Q: A tyrosine sits just past a short loop, at one end of a largely helical and hydrophobic site on a bacterial phasin domain-containing protein. That protein is the target, and the binder is a 91-residue minibinder.

Target sequence: MQKEIIELIEQSTETAMESARRIGELNQRTFEKMFQYQADLAAFYMDASARGLELITKAKGYQDLMAGQTALLRECGERNMAALREGMAFANESGNEYGAMFQEGVKVAREQATRATGMMKMPA

Starting binder: SRRRRLLLRPAAALYAPLFFLLTFKVAVAAAADDDDDDGDDDDGGDSVFDAFDRVANGEEGEKLKKAYDEADDPSEYVMVIVELFLLVLLS

Predicted starting complex, target first:
Amino acid sequence: MQKEIIELIEQSTETAMESARRIGELNQRTFEKMFQYQADLAAFYMDASARGLELITKAKGYQDLMAGQTALLRECGERNMAALREGMAFANESGNEYGAMFQEGVKVAREQATRATGMMKMPA
Amino acid sequence: SRRRRLLLRPAAALYAPLFFLLTFKVAVAAAADDDDDDGDDDDGGDSVFDAFDRVANGEEGEKLKKAYDEADDPSEYVMVIVELFLLVLLS
Repeated sequence: MQKEIIELIEQSTETAMESARRIGELNQRTFEKMFQYQADLAAFYMDASARGLELITKAKGYQDLMAGQTALLRECGERNMAALREGMAFANESGNEYGAMFQEGVKVAREQATRATGMMKMPA
Repeated sequence: SRRRRLLLRPAAALYAPLFFLLTFKVAVAAAADDDDDDGDDDDGGDSVFDAFDRVANGEEGEKLKKAYDEADDPSEYVMVIVELFLLVLLS
């Protein structure tokens, strides 16, 4: 009885520590990807803005000015649309990963409750 | 008299945010467009580019072109585009 209770506590502690480690690893990967995507997009827009200003100073007339800005806007709009699609895909993947981790936590909790209930049924 | 390039910096500081907002509006419009309108004459998913063309070549565009033709300074060229972007965003 006392040895079985101690073993249950030790196993539950080990399981909780593993779950905390997995959550920490998932958080770290998720934030690293978020920062990398944001940094890449920021670098693109800083470069695109500089190119846009250069086009303005080098334009050969009003029509060339408008055509240059339109072409750049189209390129950047396409990149921004790609970033939105990547962001939605990332959100779905991350949600699935956190959802799976939640479901595993529920499963583990049910298993530990079942084991504890079985111990209560043991004859005195 | 001294020439100061401070006017170029304010103009450039306005350009970048407006440029970003326009590119974001283009992406949002394209992402939301379920009515793929391949007819050349019907305005569909490219409403930002249609607004750009309408402003640049319409009544407001004539004022912008005059301002561009009268400009002698890079900051003035940038301000023409800043005003265009504002008109497109507000339209």

What kind of evidence is there about this pair?

A: All structures and all shifts in binding come from computation, not experiment. Each variant carries several binder substitutions and is compared with the template, the best design up to that point.

Q: What comes of F24N, Y68W and I81Q? Binder F24 grazes target N80. Y68 lies against target G61, L65 and that tyrosine, Y62, and hydrogen-bonds to the G61 backbone. I81 sits among target I56, L65, M66 and Q69.

A: This variant ranks far worse, and no reliable complex emerges. A polar glutamine in a greasy patch could be responsible, as could the bulkier tryptophan, but their effects can't be separated.

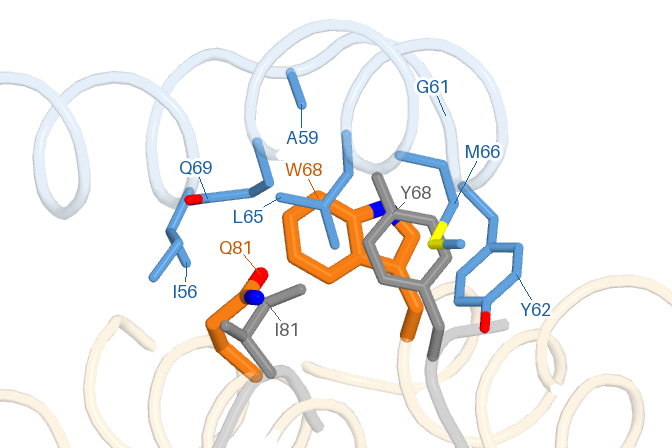
Y68W and I81Q near target I56, Y62, L65 and M66, with old side chains gray, new ones orange and target residues blue. Only one of the repeated predictions is pictured each time, with dashes for its possible hydrogen bonds; the text goes by what most predictions agree on, which may be fewer bonds.

Q: And F52Y, Y77F and L84P? Binder F52 rests on target M66 and L73, Y77 brushes target I56, and L84 meets M66.

A: A much weaker binder is expected, with its placement uncertain. Proline probably disrupts the binder's fourth helix, though the added hydroxyl at 52 may also suit its nonpolar neighbors poorly.

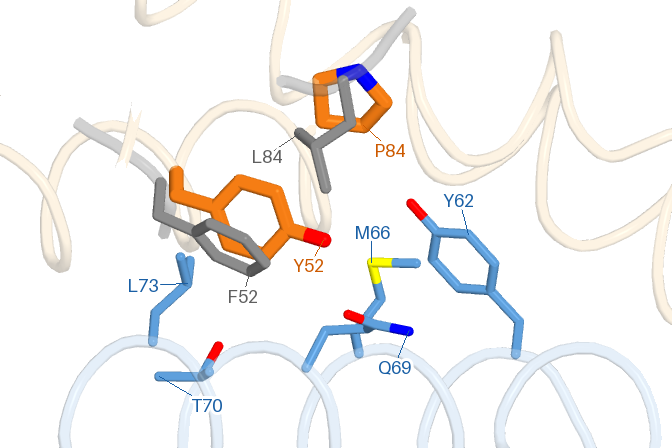
F52Y and L84P with target M66 and L73.

Q: Take F19L, V26I and Y77K. Binder F19 touches target L72, L73 and C76, V26 covers target G77, and Y77 just reaches target I56.

A: The variant ranks better and becomes the template. L19 keeps target L72 and C76 and adds Y45 and A48, while I26 and K77 make only glancing contact. Binder P74 gains target T57, although a few contacts elsewhere lapse. Leucine may fit between these target side chains better than a flat ring, but the gain belongs to the whole set.

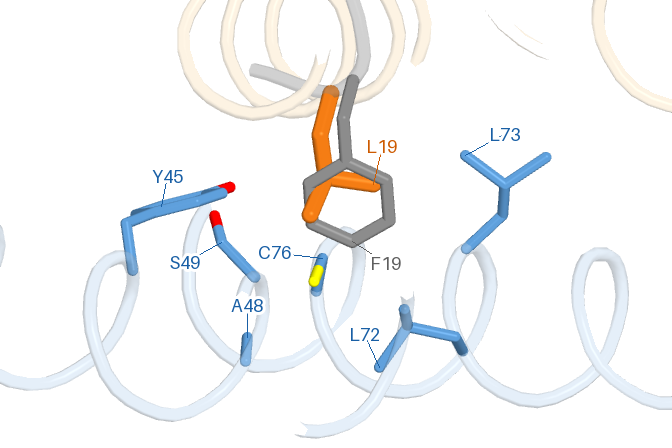
F19L among target Y45, A48, L72, L73 and C76.

Q: How about Y68M with I81Y? Binder Y68 now hydrogen-bonds to the backbone of target I56 and lies along G61, Y62 and L65. I81 contacts target I56, L65 and Q69.

A: The pair ranks far worse, leaving no dependable binding arrangement. Methionine cannot replace the hydroxyl's bond, and tyrosine may be too large for the isoleucine's space. Either could explain it.

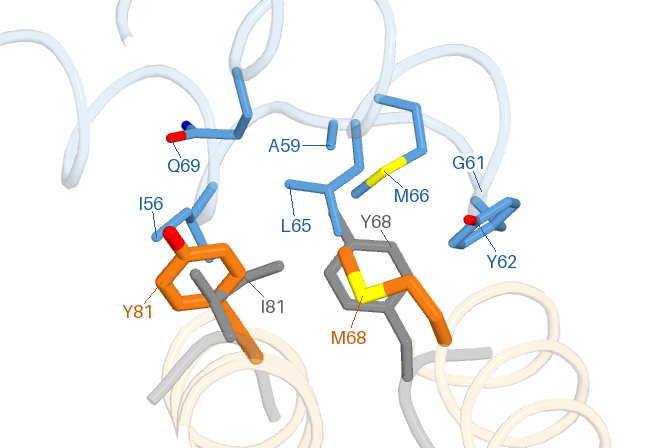
Y68M and I81Y beside target I56, Y62, L65 and Q69.

Q: Binder L22 and F85 both lean on target L73. What do L22S and F85Y do?

A: They are expected to make a weaker binder. Y85 keeps L73 and adds a hydrogen bond to target Q69, but S22 hardly reaches L73. Lost hydrophobic cover over that leucine is the likely cost.

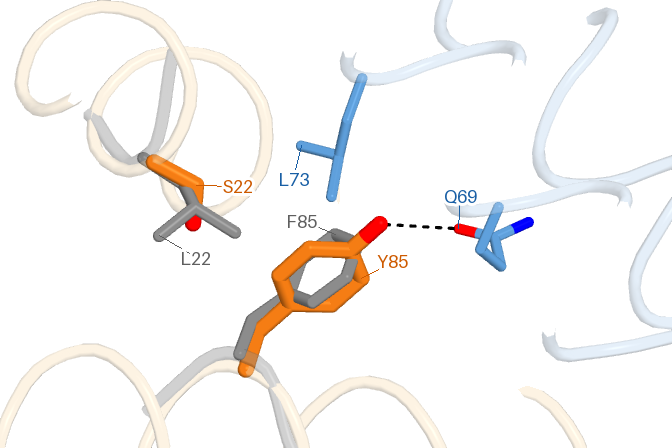
F85Y and L22S with target Q69 and L73.

Q: What of Y15L, F49Y and V78L? Binder Y15 stretches across target S49, G52, L53 and I56 and hydrogen-bonds to Q69. F49 lies on target T70, L73 and R74, and V78 on L53 and I56.

A: The ranking is far worse, and the binder has no well-defined place on the target. Leucine at 15 gives up both a broad ring and a hydrogen bond, a plausible cause, though the other substitutions could crowd the interface.

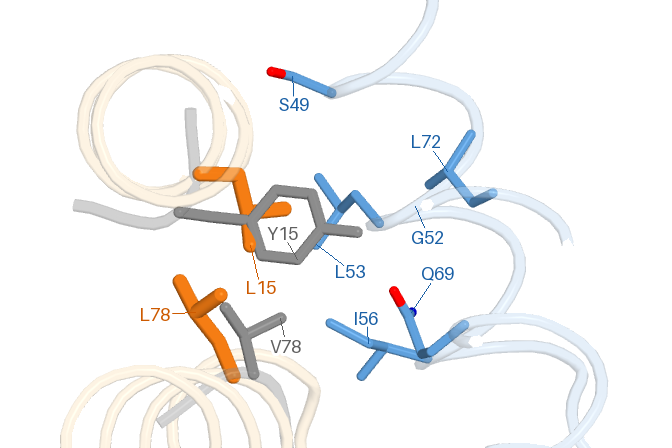
Y15L and V78L near target G52, L53, I56 and Q69.

Q: Consider A56M and D69Y. Binder A56 nestles against target M66, and its backbone hydrogen-bonds to target Y62. Binder D69 only skims Y62.

A: Predicted binding is much weaker, and the modelled complex can't be trusted. A backbone bond requires a close approach, which a long methionine may prevent. The part played by D69Y is unknown.

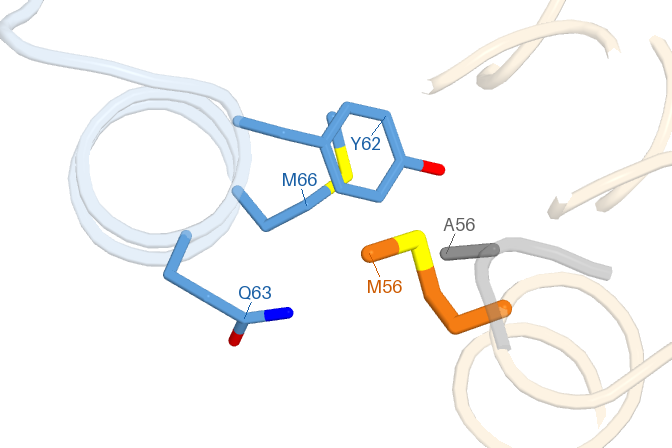
A56M, laid onto the earlier design's pose, with target Y62, Q63 and M66.

Q: Suppose the substitutions are Y15Q and K65L. Binder Y15 spans the target from S49 to I56 and bonds to Q69, while K65 lies against target Y62.

A: That ranks far worse, with no convincing fit. Glutamine can form hydrogen bonds but lacks the ring's wide nonpolar face. Both variants that replace Y15 fare badly, suggesting the ring matters, although neither changes it alone.

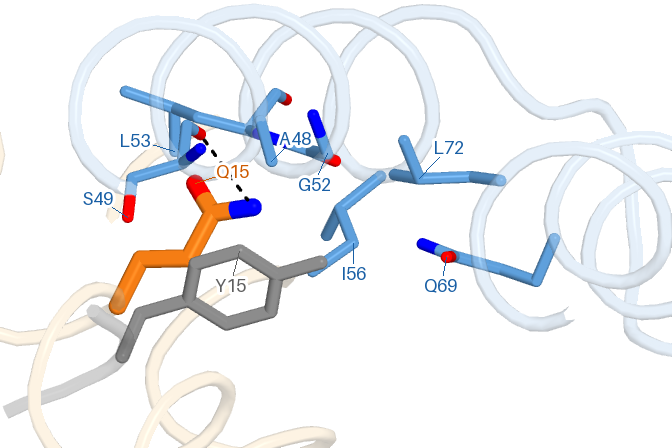
Y15Q with target S49, G52, L53, I56 and Q69.

Q: What happens with T23G and F24N? Binder T23 hydrogen-bonds to target Y45 and N80 and touches L73 and C76. F24 makes slight contact with N80.

A: A stronger binder is expected, and this becomes the template. G23 retains only light contacts, but N24 hydrogen-bonds to target N80. Binder F20 now meets N80 too, with a backbone hydrogen bond, and L19 reaches target L73. Removing the threonine side chain may let the helices settle together. F24N also appears in the first variant, so it is no guarantee by itself.

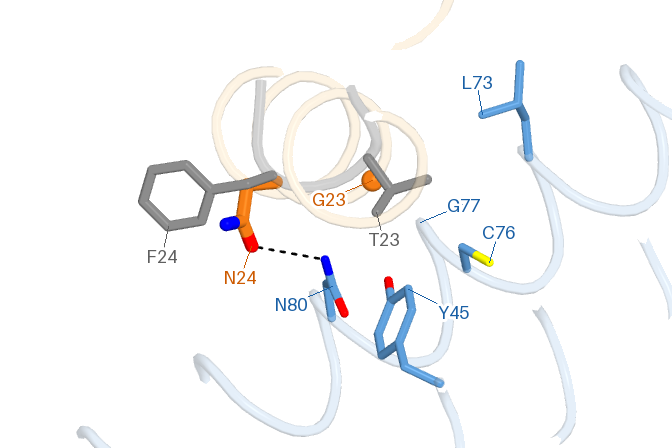
T23G and F24N facing target Y45, C76, G77 and N80.

Q: How do N24D, I26T and D69N fare? Binder N24 has its bond to target N80, I26 rests on target L73 and G77, and D69 makes no lasting contact.

A: They rank far worse, and the binder docks differently. D24 and T26 both lose touch with the target, while N69 bonds to the backbone of target Y62. Aspartate lacks asparagine's hydrogen-bond donor and threonine is less hydrophobic than isoleucine, so either might loosen the first helix's hold.

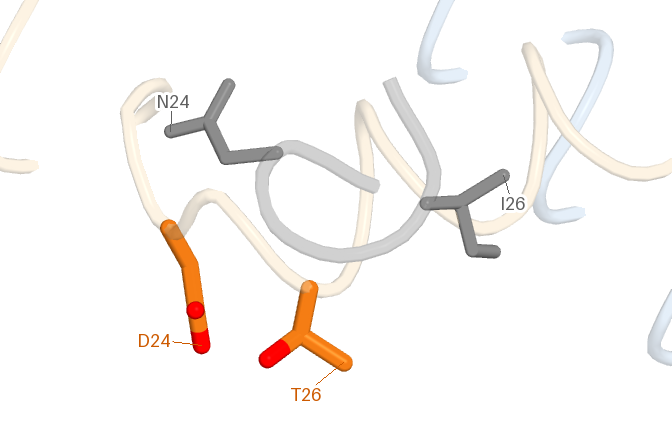
I26T and N24D, with the old binder laid onto the new pose and no target residue near enough to draw.

Q: And L6R with F49L? Binder L6 has no persistent partner on the target, and F49 covers target T70, L73 and R74.

A: The ranking is about level, so the template stays. R6 remains out of contact. L49 loses T70 but holds L73 and R74, and binder D46 forms a salt bridge with R74. A smaller hydrophobic side chain seems sufficient here.

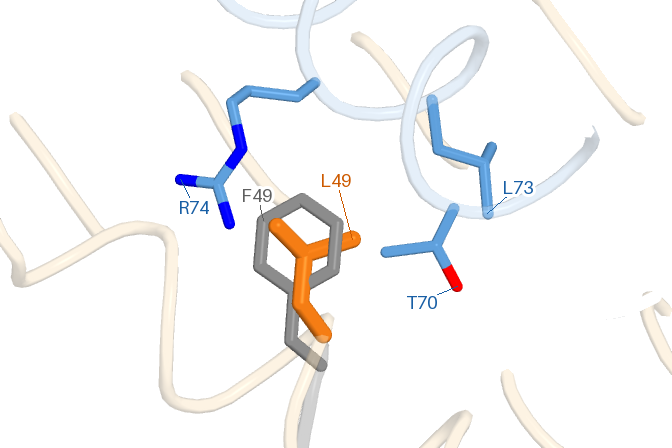
F49L in the L6R variant, with target T70, L73 and R74.

Q: What if F49L comes with A31L? Binder A31 only just meets target L84, and F49 starts from the same contacts.

A: Predicted binding is essentially unchanged. L31 reaches over target M81 and L84, L49 behaves as before, and the salt bridge from binder D46 appears again. The added contacts lie at the edge of the site, which may be why they count for little.

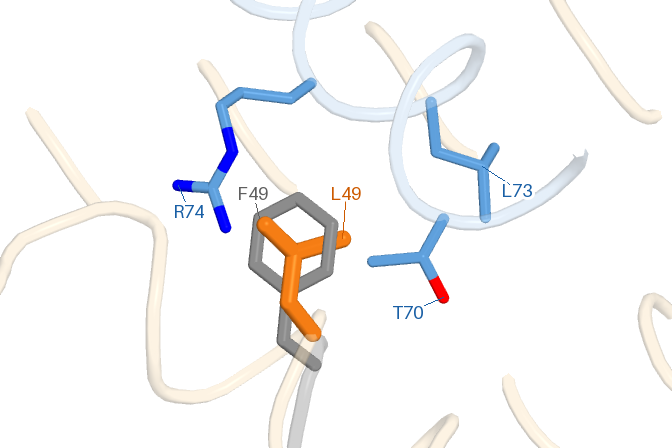
F49L in the A31L variant, with target T70, L73 and R74.

Q: Now L19H, A56W and G61M. Binder L19 is surrounded by target Y45, A48, L72, L73 and C76. The backbones of binder A56 and G61 hydrogen-bond to target Y62, and A56 touches M66.

A: This is expected to be a far weaker binder, with no credible docking. Histidine brings polarity into a hydrophobic pocket, and the other two add bulk where the backbone approaches Y62. Any of them could be the cause.

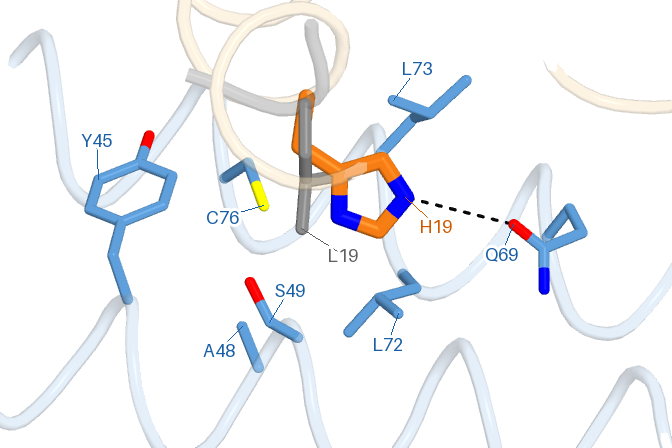
L19H amid target Y45, A48, L72, L73 and C76.

Q: What about A31L, D42E and F85Y? Binder A31 grazes target L84, D42 sits in a loop without regular target contact, and F85 touches target L73.

A: It ranks much like the template, which is kept. L31 again meets target M81 and L84, E42 stays uninvolved, and Y85 bonds to target Q69 while keeping L73. That bond may merely repay the cost of taking water away from the hydroxyl.

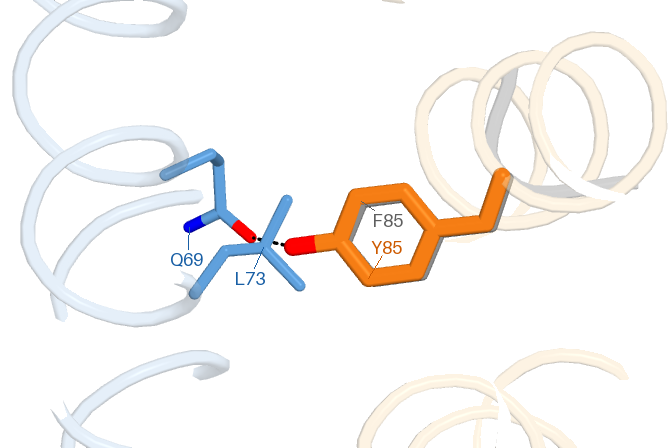
F85Y with target Q69 and L73.

Q: And F49L together with F85Y? Both binder phenylalanines contact target L73, and F49 also reaches T70 and R74.

A: No real difference is predicted. L49 keeps L73 and R74, and Y85 keeps L73 and bonds to target Q69. Since F85Y is tolerated here and in the previous variant, L22S looks the likelier cause of the earlier decline, though the template differs.

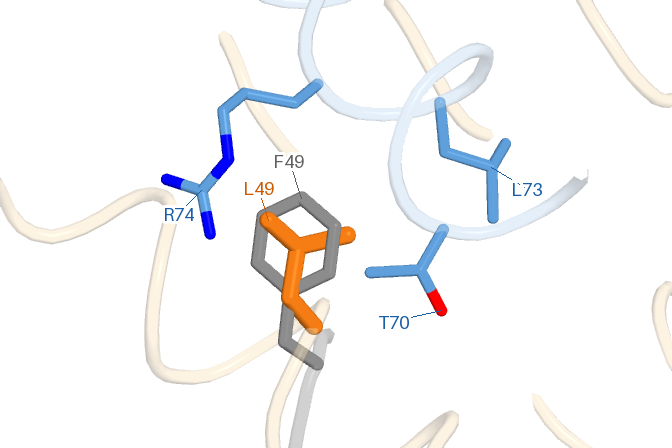
F49L in the F85Y variant, with target T70, L73 and R74.

Q: What follows from I81R and L84A? Binder I81 fits against target I56, L65 and Q69, and binder L84 against target M66.

A: The variant ranks far worse, and its position on the target is unresolved. Arginine would put a charge in a mostly nonpolar patch, while alanine would uncover M66. Every variant replacing I81 does badly, though always alongside other substitutions.

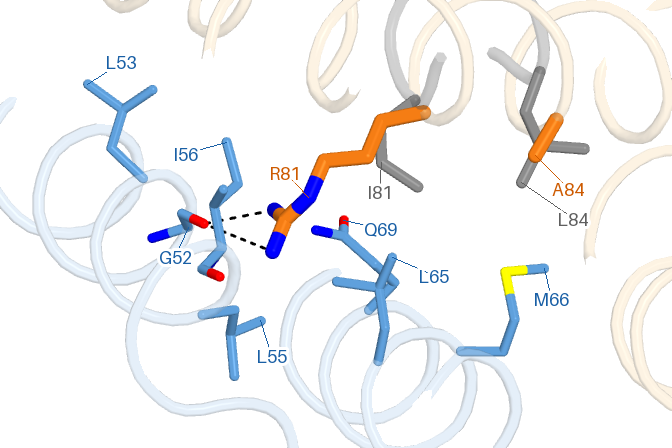
I81R and L84A near target I56, L65, M66 and Q69.

Q: Which design is best overall?

A: The template carrying F19L, T23G, F24N, V26I and Y77K. It ranks far better than the start, and its interface is predicted with confidence.

Final binder: SRRRRLLLRPAAALYAPLLFLLGNKIAVAAAADDDDDDGDDDDGGDSVFDAFDRVANGEEGEKLKKAYDEADDPSEKVMVIVELFLLVLLS

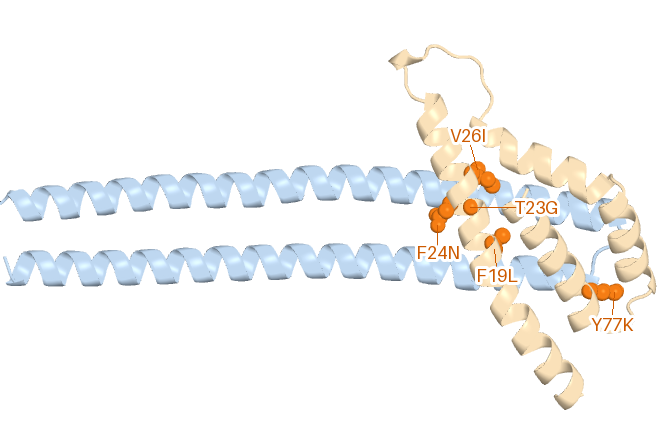
The whole final complex, with the target pale blue, the binder pale orange and side chains that differ from the start as orange spheres.

Q: What does this target want from a binder?

A: The predictions favor broad hydrophobic cover with a few well-placed hydrogen bonds. On the binder's first helix, that means tyrosine at 15 to span target S49 to I56 and bond to Q69, leucine at 19 for the pocket between target Y45 and L72, and glycine at 23 paired with asparagine at 24 for target N80.

Target L73 is best surrounded by nonpolar side chains at binder 22, 26, 49, 52 and 85, with leucine acceptable at 49 and tyrosine at 85. Binder V78, I81 and L84 cover target L53, I56, L65 and M66. Near target Y62, the favored designs keep small residues at binder 56 and 61 for the backbone bonds, and tyrosine at 68.

Because the substitutions come in groups, the cautions are inferences. The predictions argue against polar or charged side chains at binder 19, 22, 26 and 81, extra bulk at 56 or 81, losing the ring at 15, and proline or alanine at 84. Extra contacts at the rim bring no clear predicted gain.